# Substitutions in a nanobody against a ribosomal protein acetyltransferase

The target was [ribosomal protein bS18]-alanine N-acetyltransferase from Eubacteriales.

Target sequence: MPLIRPMCLEDLTEITYWEPILFGLSAWSREDYEQEMTENPFSHYFIAEVDGRIAGYLGVYLAYEHAEILTLATIPDYQRQGIARSLLHHAFDLARQAGCQVMSLEVRQSNQRAIALYQSEGFARVAVRKNYYADHEHADLMIKEMRENG

Starting nanobody, numbered sequentially: QVQLQESGGGLVQAGGSLRLSCAASEHISALRAAGWFRQAPGKEREFVAAIKFRNDYTYYADSVKGRFTISRDNAKRTQYLQMSSLKPEDTAVYYCAAEFAQLLLDVEELYQYWGQGTQVTVSS

Computed backbone of the complex, before any changes:
């Protein structure tokens, strides 16, 4: 069971080590994270810890009726242990607490495992963004409605 | 703090072209996208075009796709809307805007900074 805590600037050394490994040409720089954490009033960043080690990380945007998954990553040694799902559920809780009605994300069309996870969690593809990534891969724009039957 | 200012509006005959500019008074590095919206008399403000800063991805309303081009010059903190093949129904006040959101480029409520607007009038 991961412990989820706010990201701090000291985490960025390890996170930026993993970024190019996990995201390649789409990797964020240390400066990107610093700008997000200090200048974006709507973004919120979190670490999942297992036994005191960083196991994954999440960025979420929350404003008005809208939430966005800004980044979601699981460190390779911790994959297939439910870390991504735990972080995603944390984002759902935050969005519901903030009164958001929808949550959006982008995902590489080739990332079938991530797409399957998102679909199992109630996201549906609503658009394709052609040549969206630097290597010209397309992105799926996926949306989840945050309302629950109740 | 951040001020956006449009310029380049005016009167043009149908089939003509105009280039709108939007300059920002200062740089905010966490902004993620810029957009253009327009409002015709008696109508709701509507989305026109947007550009995402990170990868220069552009997105257009169907009514302007193929006729309008959004671009930017980060060094000058300026974005542009090149309008071609203009029609009388493009007549409106055009507003530039900027947002921190990364994914929903056509949702007006997510745009935090707005210009005062510039009039574009297309005569028949």

All structures and outcomes here were computed, and no affinity was measured.

## 1. Positions 100 and 110

The first mutant changed F to A at position 100 and L to Q at position 110, both in the binder's CDR3. F100 had rested against target N40, P41 and F42, and L110 against target Y61 and H66. The predicted strength of binding shrank.

The binder shifted: A100 moved to target Y61 and Y64, Q110 found no steady partner, and CDR1 lost hydrogen bonds to target E39. Removing two hydrophobic side chains probably loosened the fit. The starting design remained the parent sequence, to be replaced only by a better mutant.

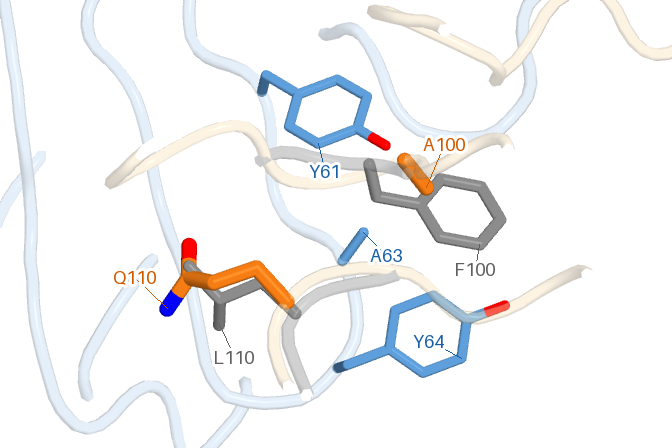
F100A and L110Q near target Y61 and Y64, with the old binder laid onto the new pose, old side chains gray, new ones orange and target residues blue. Here and below, any dashes link polar atoms that lie close in one sampled model; the text follows the consensus of the predictions, so the two can differ.

## 2. Positions 29 and 30

CDR1 received S to D at position 29 and A to S at position 30. Both old residues had hydrogen-bonded to target E39, while S29 also touched target Q35 and A30 target N40. The computed verdict was a severely impaired binder.

No reliable binding arrangement emerged. Aspartate beside the acidic E39 may have caused repulsion.

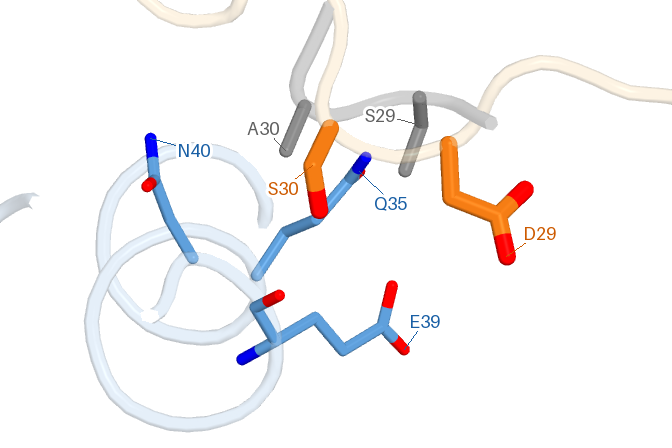
S29D and A30S beside target Q35, E39 and N40.

## 3. Positions 100 and 103

The substitutions were F to Y at position 100 and L to H at position 103. F100 had covered target N40 to F42. L103 had lain against target E68 and strand residues S104 to E106, its backbone hydrogen-bonded to target E68 and R129. This mutant was a stronger predicted binder and became the parent sequence.

Both positions kept their contacts, and H103 added hydrogen bonds to the backbone and side chain of target S104. Histidine plausibly suited this polar site by offering both bulk and hydrogen bonding, although Y100 may have contributed.

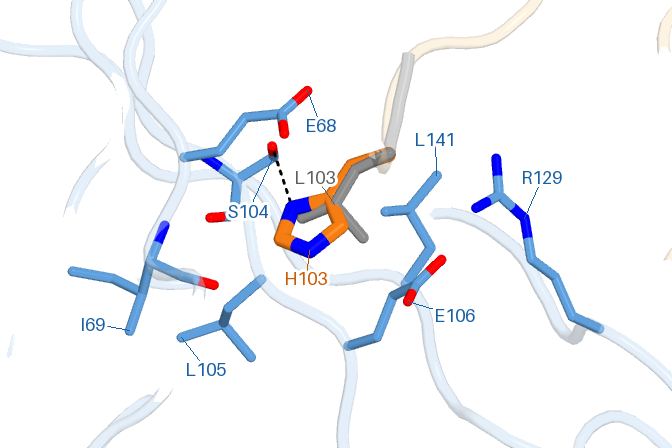
L103H among target E68, S104, L105 and E106.

## 4. Positions 52 and 103

This mutant carried K to H at position 52, in CDR2, and H to Y at position 103. K52 had formed a salt bridge with target E106 and a hydrogen bond with target Y132, while H103 had bonded to target S104. With these substitutions, predicted binding weakened.

H52 only grazed Y132. Y103 reached the backbone of target I69 but lost the S104 bonds. Losing either the salt bridge or those bonds could explain the decline.

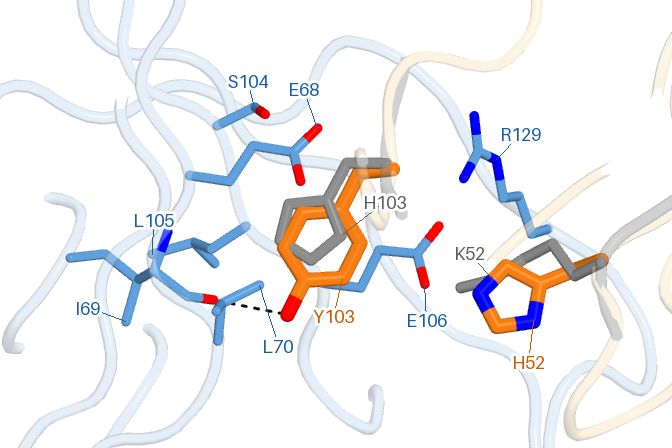
K52H and H103Y near target I69, S104, E106 and R129.

## 5. Positions 30 and 103

Here the substitutions were A to S at position 30 and H to G at position 103. A30 had touched target E39 and N40, and H103 the strand around target S104. Binding strength fell in the prediction.

S30 added contact with target E36, but glycine kept only the backbone bonds, probably leaving a gap. Since the binder still docked with S30, D29 became the likelier culprit in mutant 2.

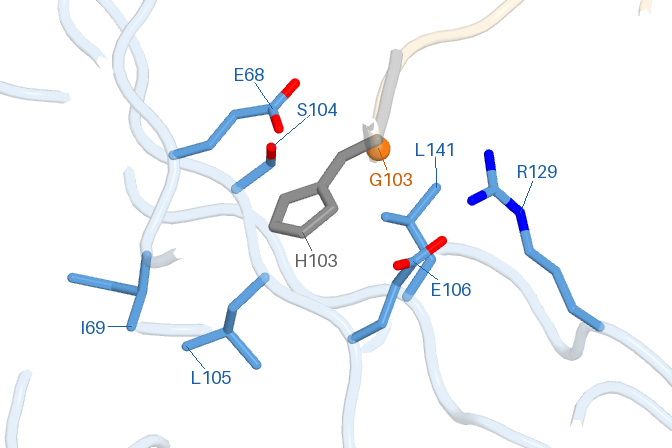
H103G beside target E68, S104, L105 and E106.

## 6. Positions 105 and 112

CDR3 received L to K at position 105 and Q to H at position 112. L105 had just brushed target R129, whereas Q112 had touched target F42 and hydrogen-bonded to target Y61. The mutant was judged a much poorer binder in the model.

Its placement was uncertain. Lysine may have been repelled by R129, or histidine may have fitted poorly among the aromatic rings.

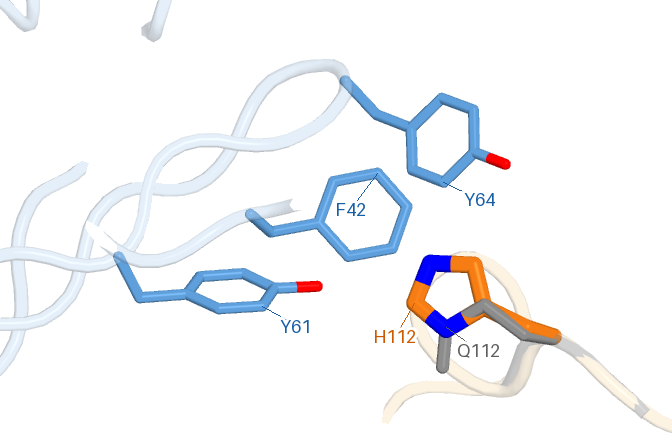
Q112H near target F42, Y61 and Y64, laid onto the earlier pose.

## 7. Positions 100 and 110

The next mutant had Y to F at position 100 and L to A at position 110. Y100 had spanned target N40 to F42, and L110 had leaned on target H66. It was a weaker predicted binder than the parent sequence.

F100 touched only F42, and A110 scarcely reached H66. Reduced packing at either site was a plausible cause.

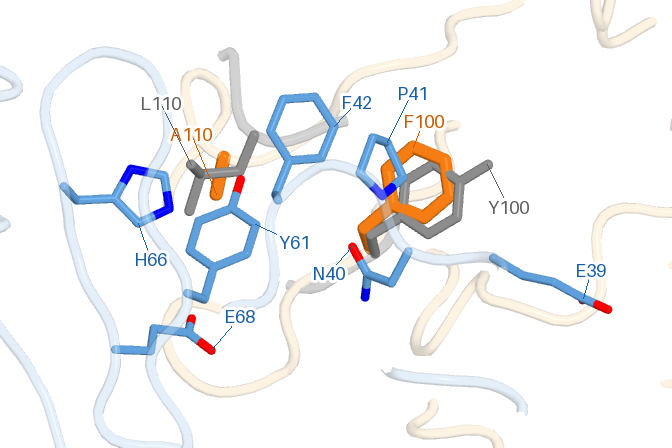
Y100F and L110A near target N40, P41, F42 and H66.

## 8. Positions 109 and 110

The substitutions were E to I at position 109 and L to I at position 110. E109 had made glancing contact with target Y64, and L110 had rested on target H66. With this pair, predicted binding weakened sharply.

No dependable pose was found, and the old contacts did not explain why. Adjacent β-branched residues might have distorted CDR3.

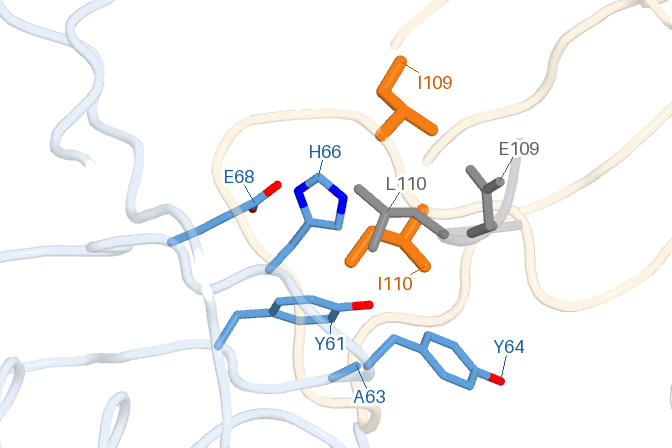
E109I and L110I near target Y64 and H66, laid onto the earlier pose.

## 9. Positions 30 and 57

This mutant combined A to K at position 30 with Y to A at position 57, in CDR2. A30 had sat against target E39 and N40, and Y57 against target R129 and Y132. Its expected binding strength dropped steeply.

The model could not place it reliably. Lysine may have crowded a site suited to a small residue, while alanine removed an aromatic packing surface.

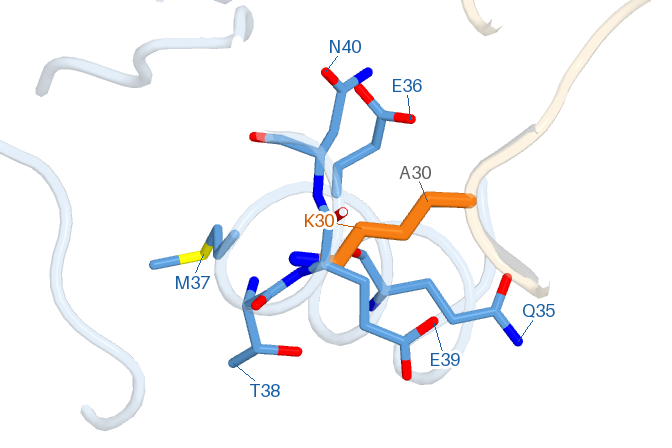
A30K near target E36, E39 and N40, laid onto the earlier pose.

## 10. Positions 30 and 103

The binder received A to S at position 30 and H to L at position 103. A30 had touched target E39 and N40, and H103 had hydrogen-bonded to target S104. The prediction was an impaired binder.

S30 gained a bond to the E39 backbone, while leucine preserved the packing but could not bond to S104. This supported a role for histidine's polarity, though the accompanying substitution prevented a clean test.

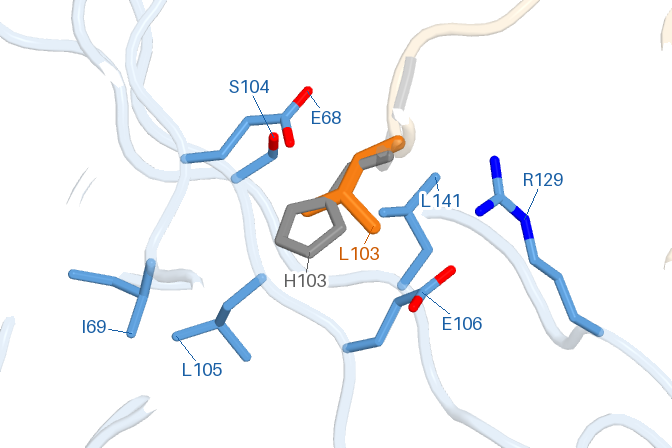
H103L among target E68, S104, L105 and E106.

## 11. Positions 101, 103 and 109

The substitutions were A to P at position 101, H to L at position 103 and E to S at position 109. The old residues had met target Y61, the S104 strand and, faintly, Y64, respectively. The mutant was a far weaker predicted binder than the parent sequence.

It had no well-defined pose. Because L103 had docked before, suspicion fell on the other substitutions, particularly proline, which could constrain the backbone approaching target E68.

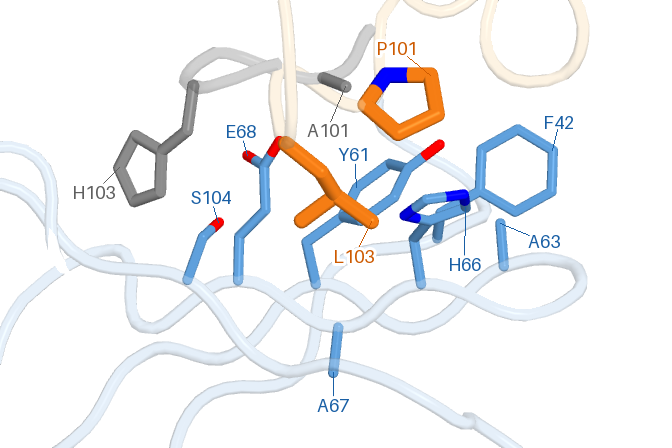
A101P and H103L near target Y61, E68 and S104, laid onto the earlier pose.

## 12. Positions 102, 104 and 110

This mutant carried Q to T at position 102 and L to Y at positions 104 and 110. Q102 had touched target L70 and bonded through its backbone to target E68. Both leucines had contacted target H66. With these substitutions, modelled binding declined.

T102 lost L70 but added a backbone bond to target R129. Both tyrosines retained H66, and Y104 also reached target S104 and I143. These contacts offered no clear explanation.

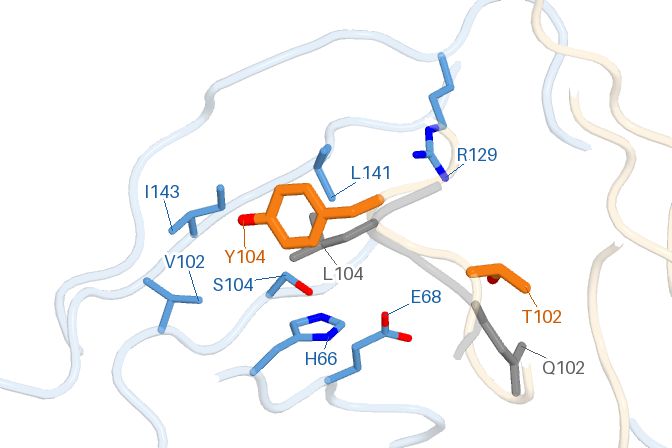
Q102T and L104Y near target H66, E68, R129 and I143.

## 13. Positions 30 and 57

The substitutions were A to K at position 30 and Y to R at position 57. A30 had adjoined target E39 and N40, and Y57 had lain against target R129 and Y132. Predicted binding strength shrank greatly.

No trustworthy pose resulted. Arginine might have been repelled by R129, but this mutant shared K30 with mutant 9, so neither position could be blamed alone.

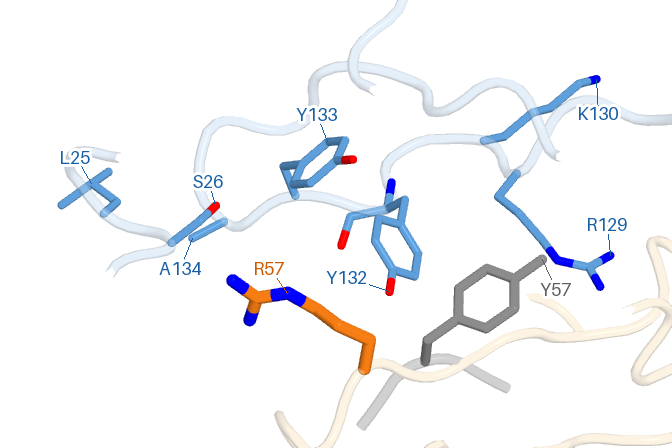
Y57R near target R129, K130 and Y132.

## 14. Positions 32 and 102

The binder received R to Q at position 32, in CDR1, and Q to N at position 102. R32 had formed a salt bridge with target E36, and Q102 had contacted target E68 and L70. The computed verdict was an improved binder, which became the parent sequence.

Q32 held E36 through a hydrogen bond. N102 gave up L70 but bonded to E68 through its side chain as well as its backbone. The shorter amide may have been better placed, though neither substitution was tested alone.

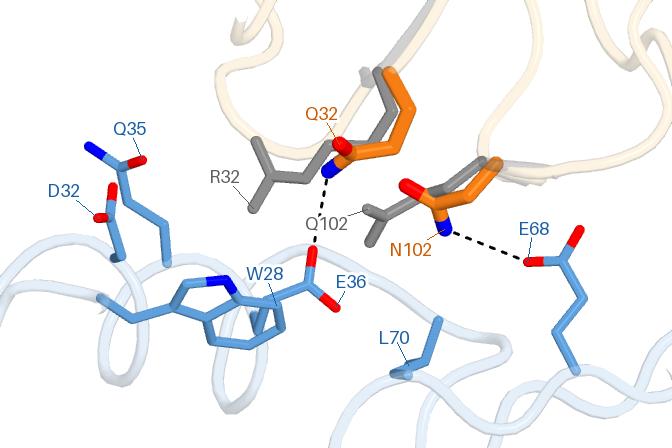
R32Q and Q102N near target E36, E68 and L70.

## 15. Positions 29, 32 and 99

This mutant had S to K at position 29, Q to K at position 32 and E to G at position 99, in CDR3. S29 had contacted target Q35 and E39, Q32 had bonded to target E36, and E99 had lacked a steady partner. It was predicted to bind more strongly than the parent sequence and replaced it.

K29 kept Q35 but lost the E39 bond, K32 restored a salt bridge to E36, and G99 made no lasting contact. Binder R54 gained a bond to the backbone of target A27. All three substitutions made the binder more positive, which probably suited the target's acidic helix.

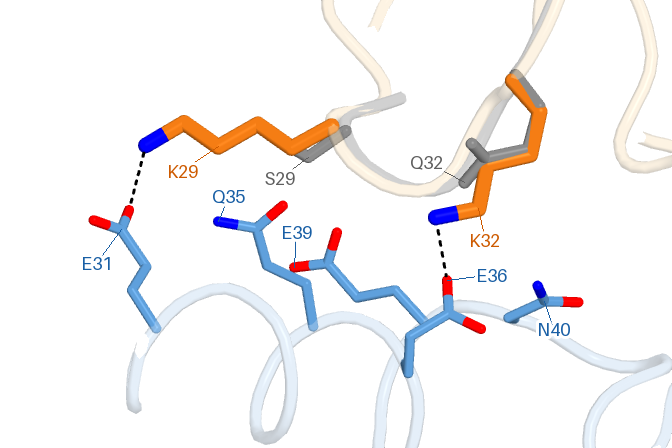
S29K and Q32K beside target Q35, E36 and E39.

## 16. Positions 57, 102 and 110

The substitutions were Y to G at position 57, N to V at position 102 and L to G at position 110. Y57 had packed against target R129 and Y132, N102 had bonded to target E68, and L110 had touched target H66. With all three, predicted binding weakened greatly.

The binder could not be positioned with confidence, plausibly because two packing side chains and a hydrogen-bonding amide vanished together.

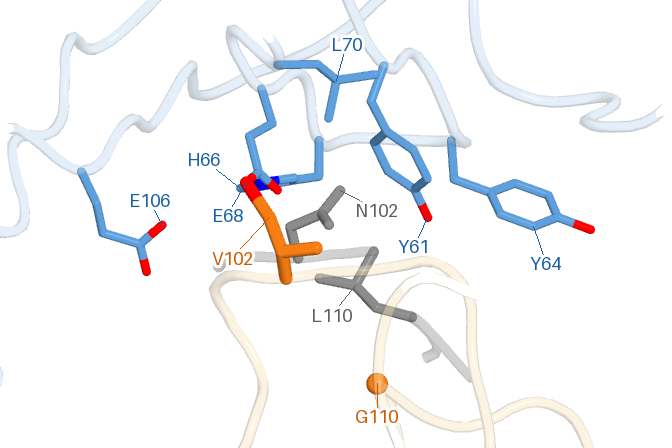
N102V and L110G near target H66, E68 and L70.

## 17. Positions 54 and 103

This mutant carried R to K at position 54, in CDR2, and H to K at position 103. R54 had engaged target D32 and the A27 backbone. H103 had bonded to target S104 and now also touched target L141. The predicted strength of binding decreased.

K54 kept the D32 salt bridge but lost A27. K103 gained a salt bridge to target E106 but lost the S104 bond and L141 contact, and binder N102 lost its side-chain bond to target E68. The added charge pair apparently did not compensate.

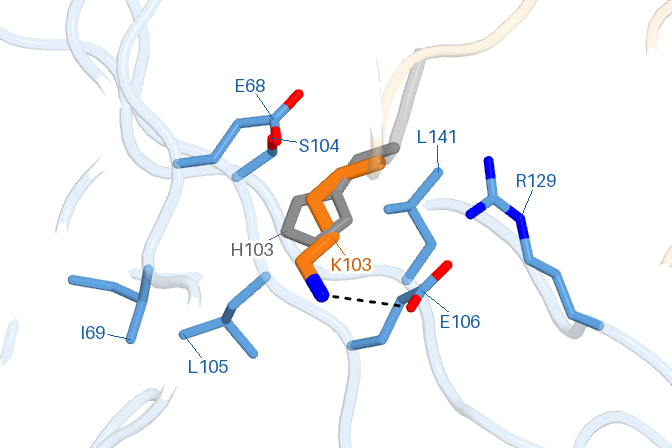
H103K among target E68, S104, E106 and L141.

## What the predictions favor

The best design was mutant 15, predicted to bind far better than the start and with a confidently modelled interface. It carried S29K, R32K, E99G, F100Y, Q102N and L103H.

Final sequence: QVQLQESGGGLVQAGGSLRLSCAASEHIKALKAAGWFRQAPGKEREFVAAIKFRNDYTYYADSVKGRFTISRDNAKRTQYLQMSSLKPEDTAVYYCAAGYANHLLDVEELYQYWGQGTQVTVSS

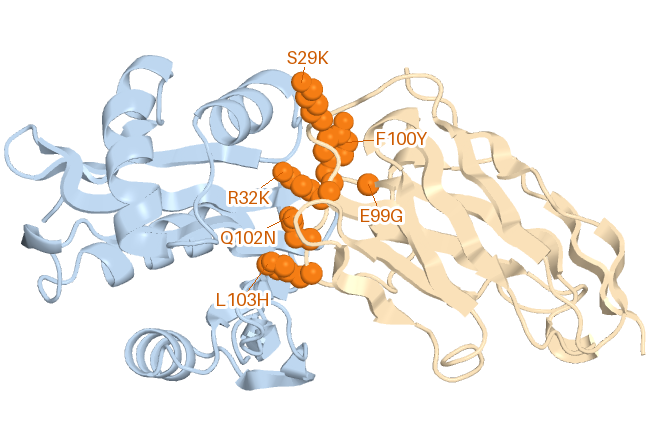
The final complex, with the target pale blue, the binder pale orange and side chains differing from the start as orange spheres.

The predictions favored a CDR3 backbone bonded to target E68 and R129, with a short amide at binder position 102 for E68 and histidine at 103 for target S104. Around this core, the best design placed Y100 against target N40 to F42, L110 against target H66, and Y57 against target R129 and Y132. Positive residues faced acidic ones: binder K29 and K32 along the helix bearing target E36, K52 at target E106, and R54 at target D32.

The predictions argued against acid at binder position 29, bulk at 30, proline at 101, and replacing Y57, H103 or L110. Since every mutant combined substitutions, these preferences for single positions remained inferences.